A protein built to grip single-stranded DNA offers a binder a mixed surface. Greasy side chains lie among threonines, whose small faces are part oily and part polar. Around them stand tryptophans and charged residues of both signs, so a binder must cover the oily patches without stranding a charge or leaving a polar group unpaired. The target here is the single-stranded DNA-binding protein from Adlercreutzia, and the binder is a small helical protein of 71 residues. Binding is judged entirely in silico, by a model's rating of each interface; the structures are modelled too, and nothing has been measured.

Target sequence: MSINVTILDGNVTRDAELRTTQSGTKVLSFGFANNRRRGDQEHTTFIDCTIFGERAEKLAPHIQKGTGLVLQGTLTWSQWERDGQKRSKHELIVDQLSFMHARKSEDEGEAAPEPAPVIAGDLYDDDIPF

Starting binder sequence: SPAAEQRAFDLKVAGMMTYMAIMRDPSPGKIRRAKSLLDQQREFVRENPDSDEAHSDAGSLEAFWARIQAQ

Predicted complex (target, then binder):
């Protein structure tokens, strides 16, 4: 048995893109930046993230550039060669996420929106495989 | 082509999801499917040798397969 769990907090770097396979599987893709400050130095890690399934469609309007998230997922790595050059990529397959700041109007002048839809853990904790 | 782009996307998604399902609950049927998807990805790369996405996607499925075999 092996362990592969990655937990990151940070911000989305570009609006999430929703795509659908020919068989109907929803796939949400977005970029993510984890910023870590130690002393006077700041280090940023960039990683591409992917969410599968029906939750991807429900999450898509809520994941846009700047959105704060805590992500838990499986880290993957791939390597290939093009034109004599080796390339590699890490990706995060997101298992669970939480919004870092509850969506609440700073001004009470707007109708109080319902919380971000289905951010309750039961949708994210339903990891029944496809 | 749009059809080729959709094929590449479908194949990568199926491969990634099959890998995740194996990690949760392995079975001979899932492992056979993972190998079948890898073979299809390898063929797709041969048909699309200039596609950076095809090579990247194949690299992902190769890594998944190597990890399945190392358990």
């Amino acid at each position: 048995m092996s362990i592969n769990v990655t937990i990151l907090d940070g911000n989305v770097t570009r609006d999430a893109e929703l795509r659908t396979t020919q068989s109907g599987t929803k796939v949400l893709s977005f970029g993510f930046a984890n910023n870590r400050r130690r002393g006077d130095q700041e280090h940023t890690t960039f990683i591409d993230c992917t969410i599968f399934g029906e939750r991807a469609e429900k999450l898509a309007p809520h994941i846009q550039k700047g959105t704060g998230l805590v992500l838990q997922g499986t880290l993957t790595w791939s390597q290939w060669e093009r034109d004599g050059q080796k390339r590699s990529k890490h990706e995060l397959i997101v298992d669970q996420l939480s919004f870092m700041h509850a969506r609440k109007s700073e001004d009470e002048g707007e109708a109080a929106p319902e919380p971000a839809p289905v951010i309750a853990g039961d949708l994210y904790d339903d990891d029944i495989p496809f | 082509s749009p059809a080729a782009e959709q094929r590449a996307f479908d194949l990568k998604v199926a491969g990634m999801m099959t890998y995740m399902a194996i990690m949760r609950d392995p079975s001979p049927g899932k492992i056979r499917r993972a190998k079948s998807l890898l073979d299809q990805q390898r063929e797709f790369v041969r048909e699309n040798p200039d596609s950076d996405e095809a090579h990247s996607d194949a690299g992902s499925l190769e890594a998944f397969w190597a990890r399945i075999q190392a358990q």

In the starting model, the binder's helix 1 covers the oily part of the site. Phe9, Val13, Met16, Met17 and Met20 lie against target residues that include Val27, Phe52, Thr74 and Ile93. Gln6 and Asp10 hydrogen-bond to the target's backbone, and Lys12 forms a salt bridge with the target's Glu91. Helix 3 works the more polar side, where Asp52 pairs with the target's Arg82, His55 and Ser56 lie against its Trp80, and Phe64 covers its Thr76. This design is the first baseline.

Trial 1 makes Q6S + R67F. In the baseline, Gln6 on helix 1 hydrogen-bonds through its side chain to the backbone of the target's Thr20, while Arg67 on helix 3 hydrogen-bonds to the target's Ser2. The double variant is predicted to bind much more weakly, so the baseline stands. The model settles on no reliable placement for either new side chain. Both changes remove a hydrogen-bonding group suited to its partner, which may matter, but this trial cannot divide the loss between them.

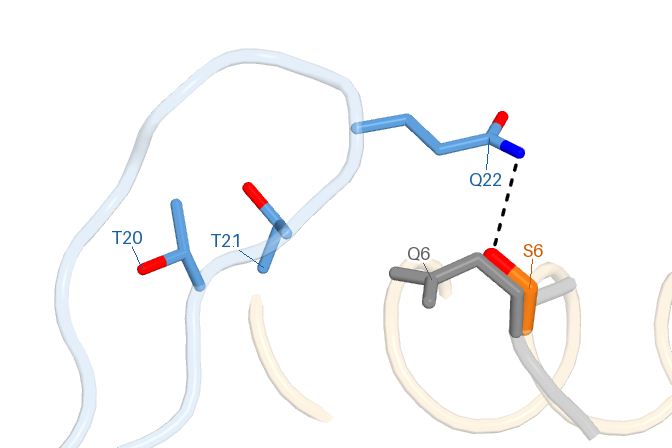
Q6S, with the old side chain in gray, the new one in orange and the target's Thr20, Thr21 and Gln22 in blue. Here and below, any dashes link polar atoms that lie close in one sampled model; the discussion ignores those that don't recur across predictions.

Trial 2 makes D10S + D52E. Asp10 on helix 1 touches the target's Thr21 and Gln22 and hydrogen-bonds to the backbone of Gln22; Asp52, at helix 3, forms a salt bridge with Arg82. The variant is predicted to bind about as tightly as the baseline, and is not carried forward. Ser10 keeps all of Asp10's contacts. Glu52 keeps the salt bridge to Arg82, adds one to Arg87 and hydrogen-bonds to Trp80, while Phe9 loses its contact with Thr20. The likely reason for the small effect is that both replacements preserve the polar character of the originals.

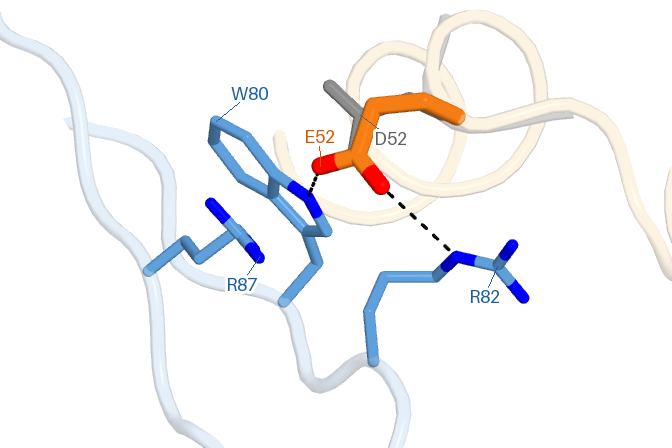
D52E beside the target's Trp80, Arg82 and Arg87.

Trial 3 makes Q6S alone, again replacing the side chain that hydrogen-bonds to the backbone of Thr20. It is predicted to bind more weakly, and the baseline is unchanged. Ser6 has no dependable placement in the model. Serine is polar but much shorter than glutamine, so it probably cannot make the same bond. The loss is smaller than in trial 1, which suggests that Phe67 added to the damage there.

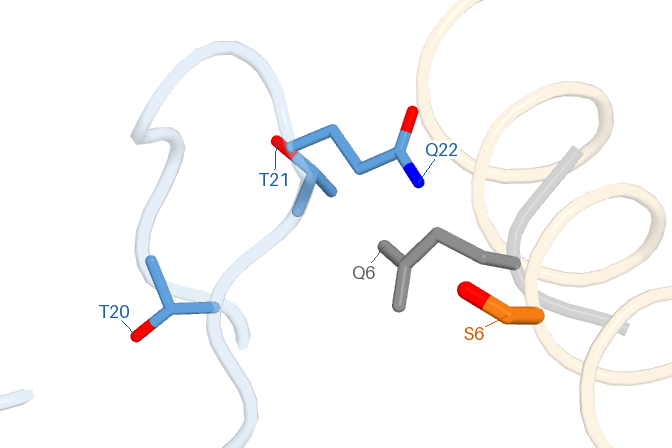
Q6S alone, near the target's Thr20, Thr21 and Gln22.

Trial 4 makes F9H + S60Y. Phe9 on helix 1 lies against the target's Arg19, Thr20, Thr21 and Val27, and Ser60 on helix 3 hydrogen-bonds to its Ser78. Together the changes are predicted to make binding much weaker, and neither is kept. Neither His9 nor Tyr60 is placed with any confidence. Histidine is more polar than phenylalanine and so probably suits this partly oily patch less well, but tyrosine's extra bulk could equally be at fault.

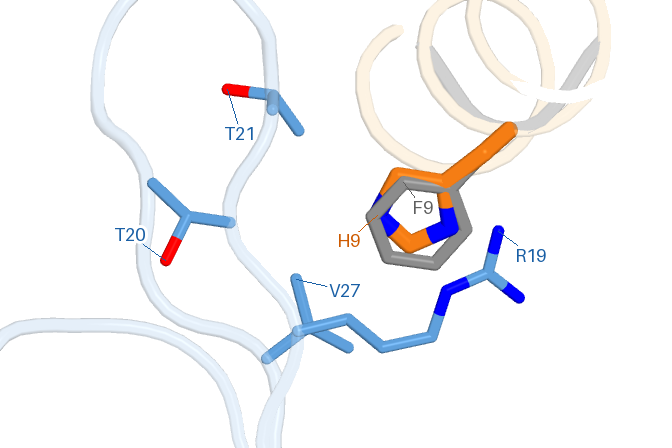
F9H, laid onto the earlier design's pose, with the target's Arg19, Thr20, Thr21 and Val27.

Trial 5 makes F64L. Phe64 sits on helix 3, with its ring against the target's Thr76. The leucine variant is predicted to bind more weakly than the baseline, which therefore stays. Leu64 finds no trustworthy position. Leucine is still oily but has no aromatic ring, and the loss of that flat surface may be part of the cost.

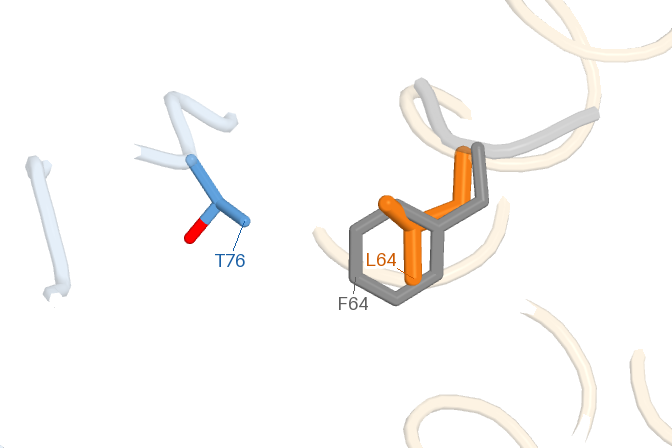
F64L beside the target's Thr76.

Trial 6 makes D10L + S56W. Asp10 supplies the hydrogen bond to the backbone of Gln22, and Ser56 on helix 3 rests against the target's Trp80. This pair is predicted to bind much more weakly, and the baseline holds. The model is unsure where either new side chain goes. Leucine cannot make Asp10's hydrogen bond, and tryptophan is far larger than serine; either could be responsible, and the trial does not separate them.

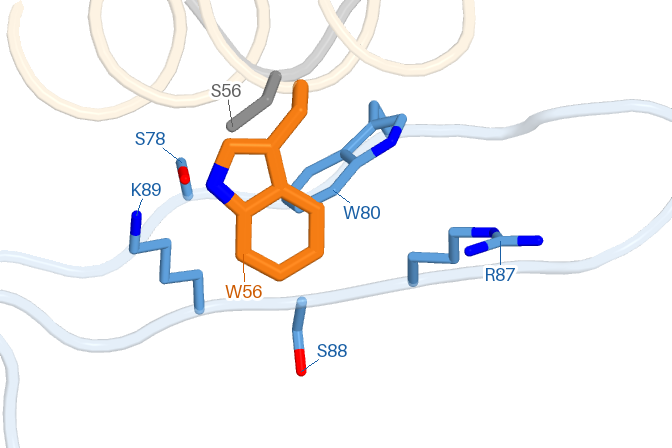
S56W, laid onto the earlier design's pose, with the target's Ser78, Trp80, Arg87, Ser88 and Lys89.

Trial 7 makes R67I, replacing the helix 3 arginine that hydrogen-bonds to the target's Ser2. The prediction is essentially level with the baseline, so the change is not adopted. Ile67 makes no lasting contact with the target. Elsewhere, Asp52 gains a salt bridge with Arg87, and Lys12 no longer sits close to the like-charged Lys89. The hydrogen bond to Ser2 seems to count for little, or else these shifts offset its loss.

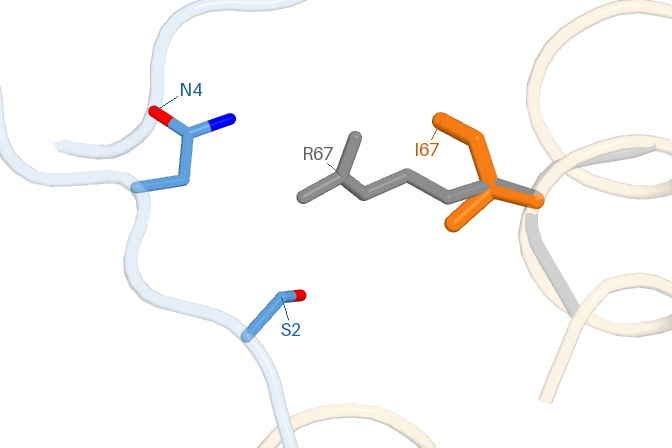
R67I near the target's Ser2 and Asn4.

Trial 8 makes Q6L, at the position whose glutamine bonds to the backbone of Thr20. It is predicted to bind much more weakly, leaving the baseline in place. Leu6 has no reliable placement. Leucine is closer to glutamine in size than serine is, but it cannot hydrogen-bond at all. Taken with trial 3, this suggests that the position needs both length and polarity.

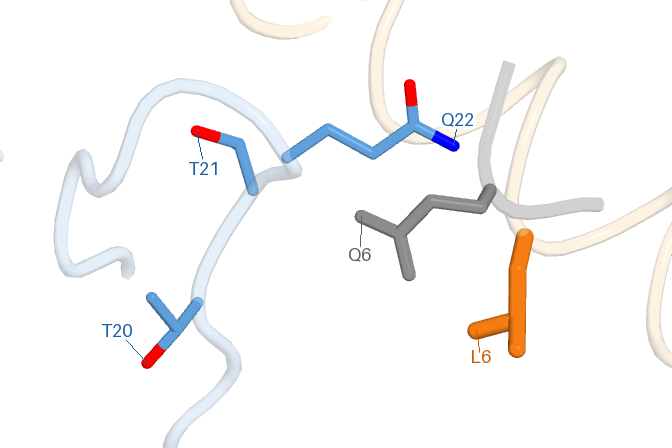
Q6L near the target's Thr20, Thr21 and Gln22.

Trial 9 makes A34L. Ala34 lies on helix 2 and has no lasting contact with the target. The variant is predicted to bind more tightly, and A34L enters the baseline. Leu34 does not touch the target either, so the contacts do not explain the gain. Any benefit would have to be indirect, perhaps through the binder's own packing.

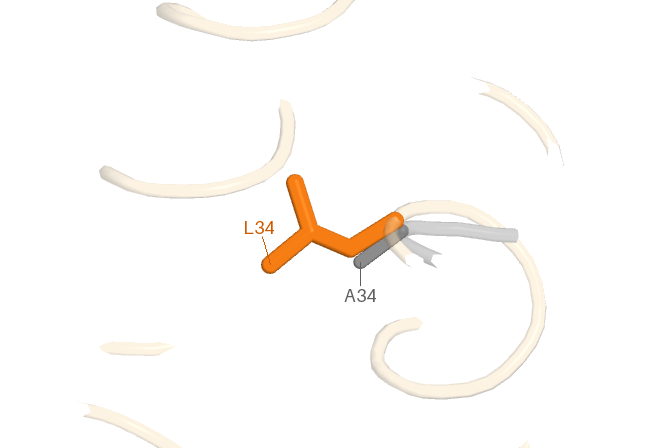
A34L on helix 2, with no target residue close enough to be drawn.

Trial 10 makes Y19F. Tyr19 on helix 1 has only a marginal contact with the target's Thr76. Without its hydroxyl, the design is predicted to bind more weakly, and the baseline keeps its tyrosine. Phe19 shows no lasting contact. The change in contacts is too slight to account for the result.

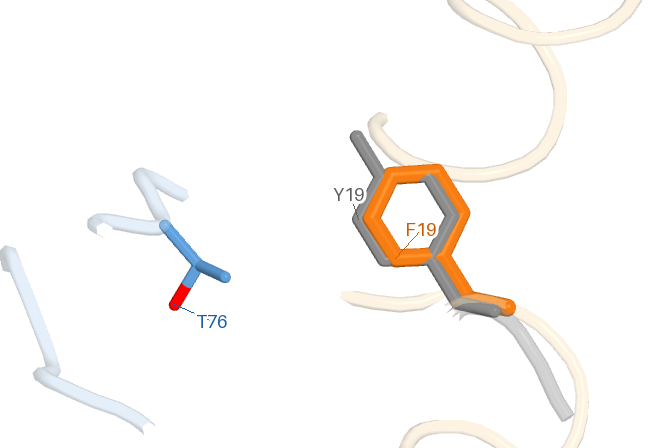
Y19F beside the target's Thr76.

Trial 11 makes V13E + Y19A. Val13 on helix 1 lies against the target's Thr21, Val27 and Phe52; Tyr19 grazes Thr76. The pair is predicted to bind much more weakly, and the baseline is kept. Neither replacement is placed confidently. A negative charge set against Val27 and Phe52 is a likely cause, though the loss of Tyr19's ring may contribute.

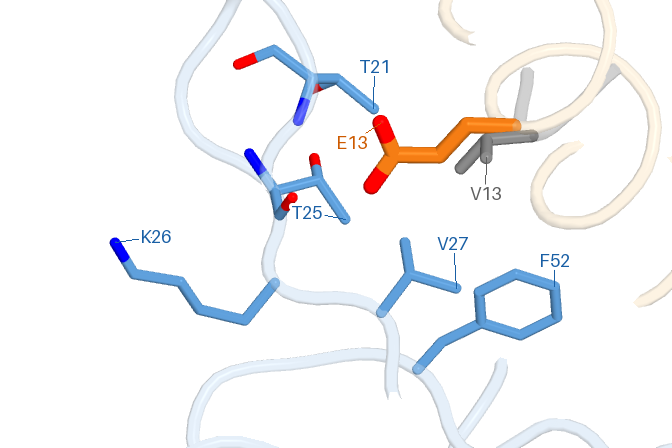
V13E, laid onto the earlier design's pose, with the target's Thr21, Thr25, Lys26, Val27 and Phe52.

Trial 12 makes F64W, at the helix 3 position that covers Thr76. The larger ring is predicted to bind more weakly, so Phe64 remains. Trp64 has only glancing contact with Thr76 and Trp77. An aromatic ring is therefore not enough by itself here; the bulkier one may not fit well in this setting.

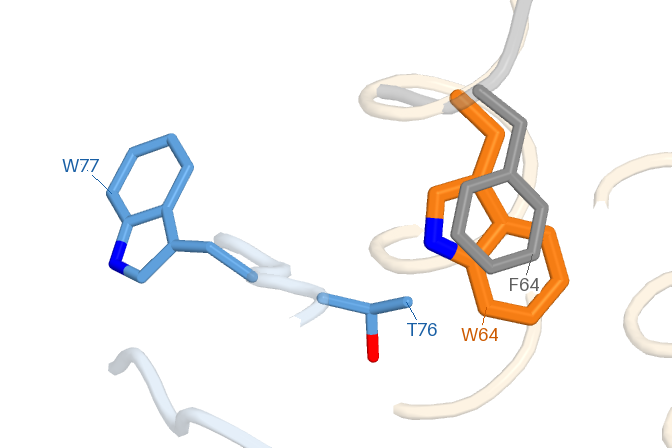
F64W near the target's Thr76 and Trp77.

Trial 13 makes Y19F + G59A. Tyr19 grazes Thr76, and Gly59 on helix 3 lies only loosely near the target's Ser78 and Gln79. The combination is predicted to bind much more weakly, and neither change is retained. Phe19 still just grazes Thr76, while Ala59 settles against Trp80. The contacts, which if anything improve, do not explain the loss.

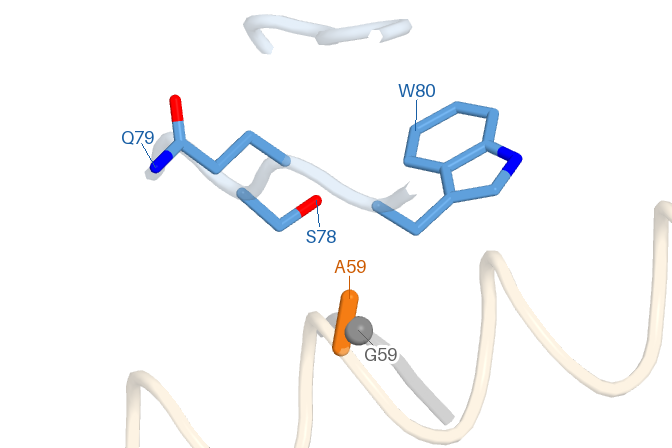
G59A, from the pair with Y19F, near the target's Ser78, Gln79 and Trp80.

Trial 14 makes G59A alone, adding one methyl group where glycine has only loose contact with Ser78 and Gln79. It is predicted to bind more weakly than the baseline, which again stands. Ala59 rests against Trp80, and Asp52 gains a hydrogen bond to Trp80 and a contact with Arg87. More contacts do not bring a better prediction here, and the model gives no clear reason.

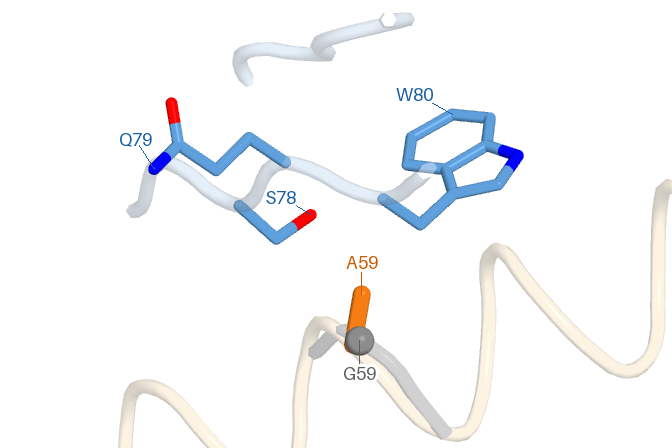
G59A alone, near the target's Ser78, Gln79 and Trp80.

Trial 15 makes R24D + A63M. Arg24, on helix 1, touches the target's Tyr124 and hydrogen-bonds to its backbone; Ala63, on helix 3, sits loosely by Trp77 and Ser78. The pair is predicted to bind more weakly, and the baseline does not move. Asp24 has no lasting contact, whereas Met63 lies firmly against Trp77 and Ser78. The lost Arg24 interaction is the likelier culprit, but the changes are not tested apart.

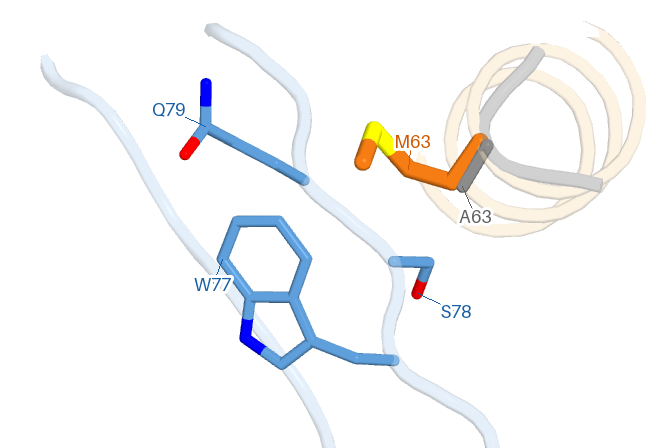
A63M near the target's Trp77, Ser78 and Gln79.

Trial 16 makes G59A + F64W. Gly59 has its loose contact with Ser78 and Gln79, and Phe64 covers Thr76. Together these changes are predicted to bind more tightly, and both join A34L in the baseline. Ala59 lies against Trp80 and Trp64 against Thr76. Ser60 exchanges its hydrogen bond to Ser78 for one to Lys89, and Ser56 hydrogen-bonds to Lys89 through its backbone. Each change alone gave a weaker prediction, so the gain belongs to the pair; perhaps the alanine helps the tryptophan find a better fit.

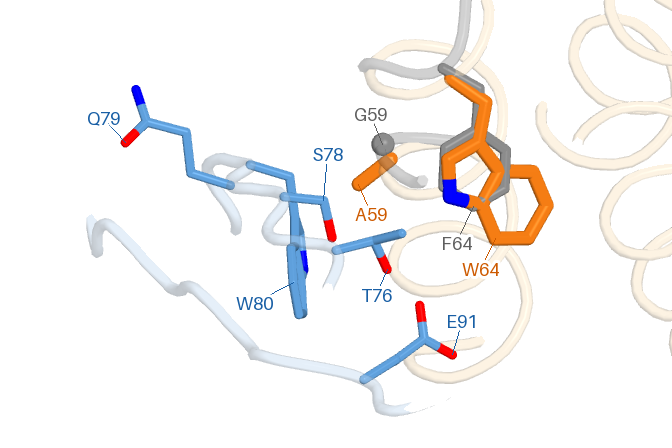
G59A + F64W with the target's Thr76, Ser78, Gln79, Trp80 and Glu91.

Trial 17 makes Y19F + M20E. On helix 1, Tyr19 grazes Thr76 and Met20 lies against Thr74 and Ile93. The variant is predicted to bind more tightly than the new baseline, and both changes are carried forward. Phe19 now covers Thr74, Thr76 and Ile93, taking over the surface that Met20 held. Glu20 touches Phe52 and Ile93 but sits near the like-charged Asp95, which should not help. The likely benefit is Phe19's oily contact, though M20E is never tried alone and the credit stays shared.

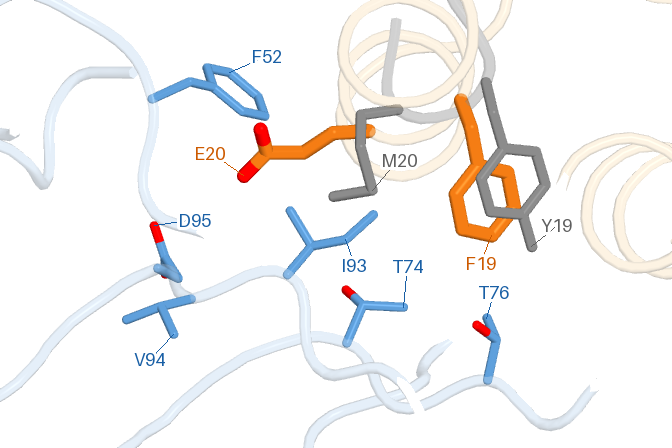
Y19F + M20E with the target's Phe52, Thr74, Thr76, Ile93, Val94 and Asp95.

Trial 18 makes Q6L + R67W. Gln6 still hydrogen-bonds to the backbone of Thr20, and Arg67 now only brushes the target's Asn4. The pair is predicted to bind more weakly, so neither change is adopted. Trp67 gains contact with Ser2 and Asn4, but Leu6 merely grazes Gln22. Losing Gln6's hydrogen bond is the probable reason, in keeping with trial 8, although Trp67 cannot be cleared.

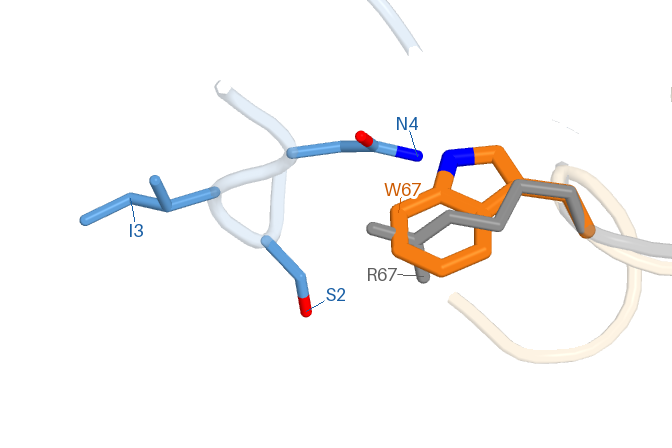
R67W near the target's Ser2, Ile3 and Asn4.

The best design overall is therefore the baseline set in trial 17, which carries Y19F, M20E, A34L, G59A and F64W. It is predicted to bind far more tightly than the starting design.

Final binder sequence: SPAAEQRAFDLKVAGMMTFEAIMRDPSPGKIRRLKSLLDQQREFVRENPDSDEAHSDAASLEAWWARIQAQ

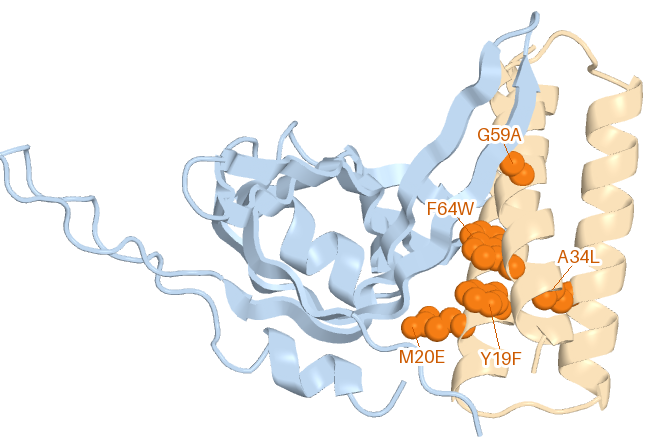
The whole final complex, target in pale blue and binder in pale orange, with the side chains that differ from the start as orange spheres.

What does this target want from a binder? Along helix 1, the predictions favor an oily face against Val27, Phe52, Thr74 and Ile93, supplied by Phe9, Val13, Met16, Met17 and Phe19. The evidence against polar or charged replacements at 9 and 13 comes only from paired changes, and Met16 and Met17 are never varied. Phe19 looks good only alongside Glu20 and the remodelled helix 3; in the earlier setting it weakened the prediction.

At the edge of that face, position 6 has the clearest requirement: a side chain long and polar enough to reach the backbone of Thr20, as glutamine is. Serine and leucine both fail there. Position 10 favors a small polar group that can bond to the backbone of Gln22, and serine appears to serve about as well as aspartate.

On helix 3, an acid at position 52 suits Arg82, whether aspartate or glutamate. Positions 59 and 64 are best treated as a unit, since alanine and tryptophan help together and not separately. Position 67 is more forgiving, as isoleucine costs almost nothing, but aromatic residues there have appeared only in weaker pairs.

The predictions advise against removing the hydrogen bond at position 6, and they give reason for caution about placing a charge against the oily patch or bulky side chains at 56 and 60. They also warn against counting contacts: Ala59 gains one and loses ground alone, while Leu34 improves the prediction without touching the target.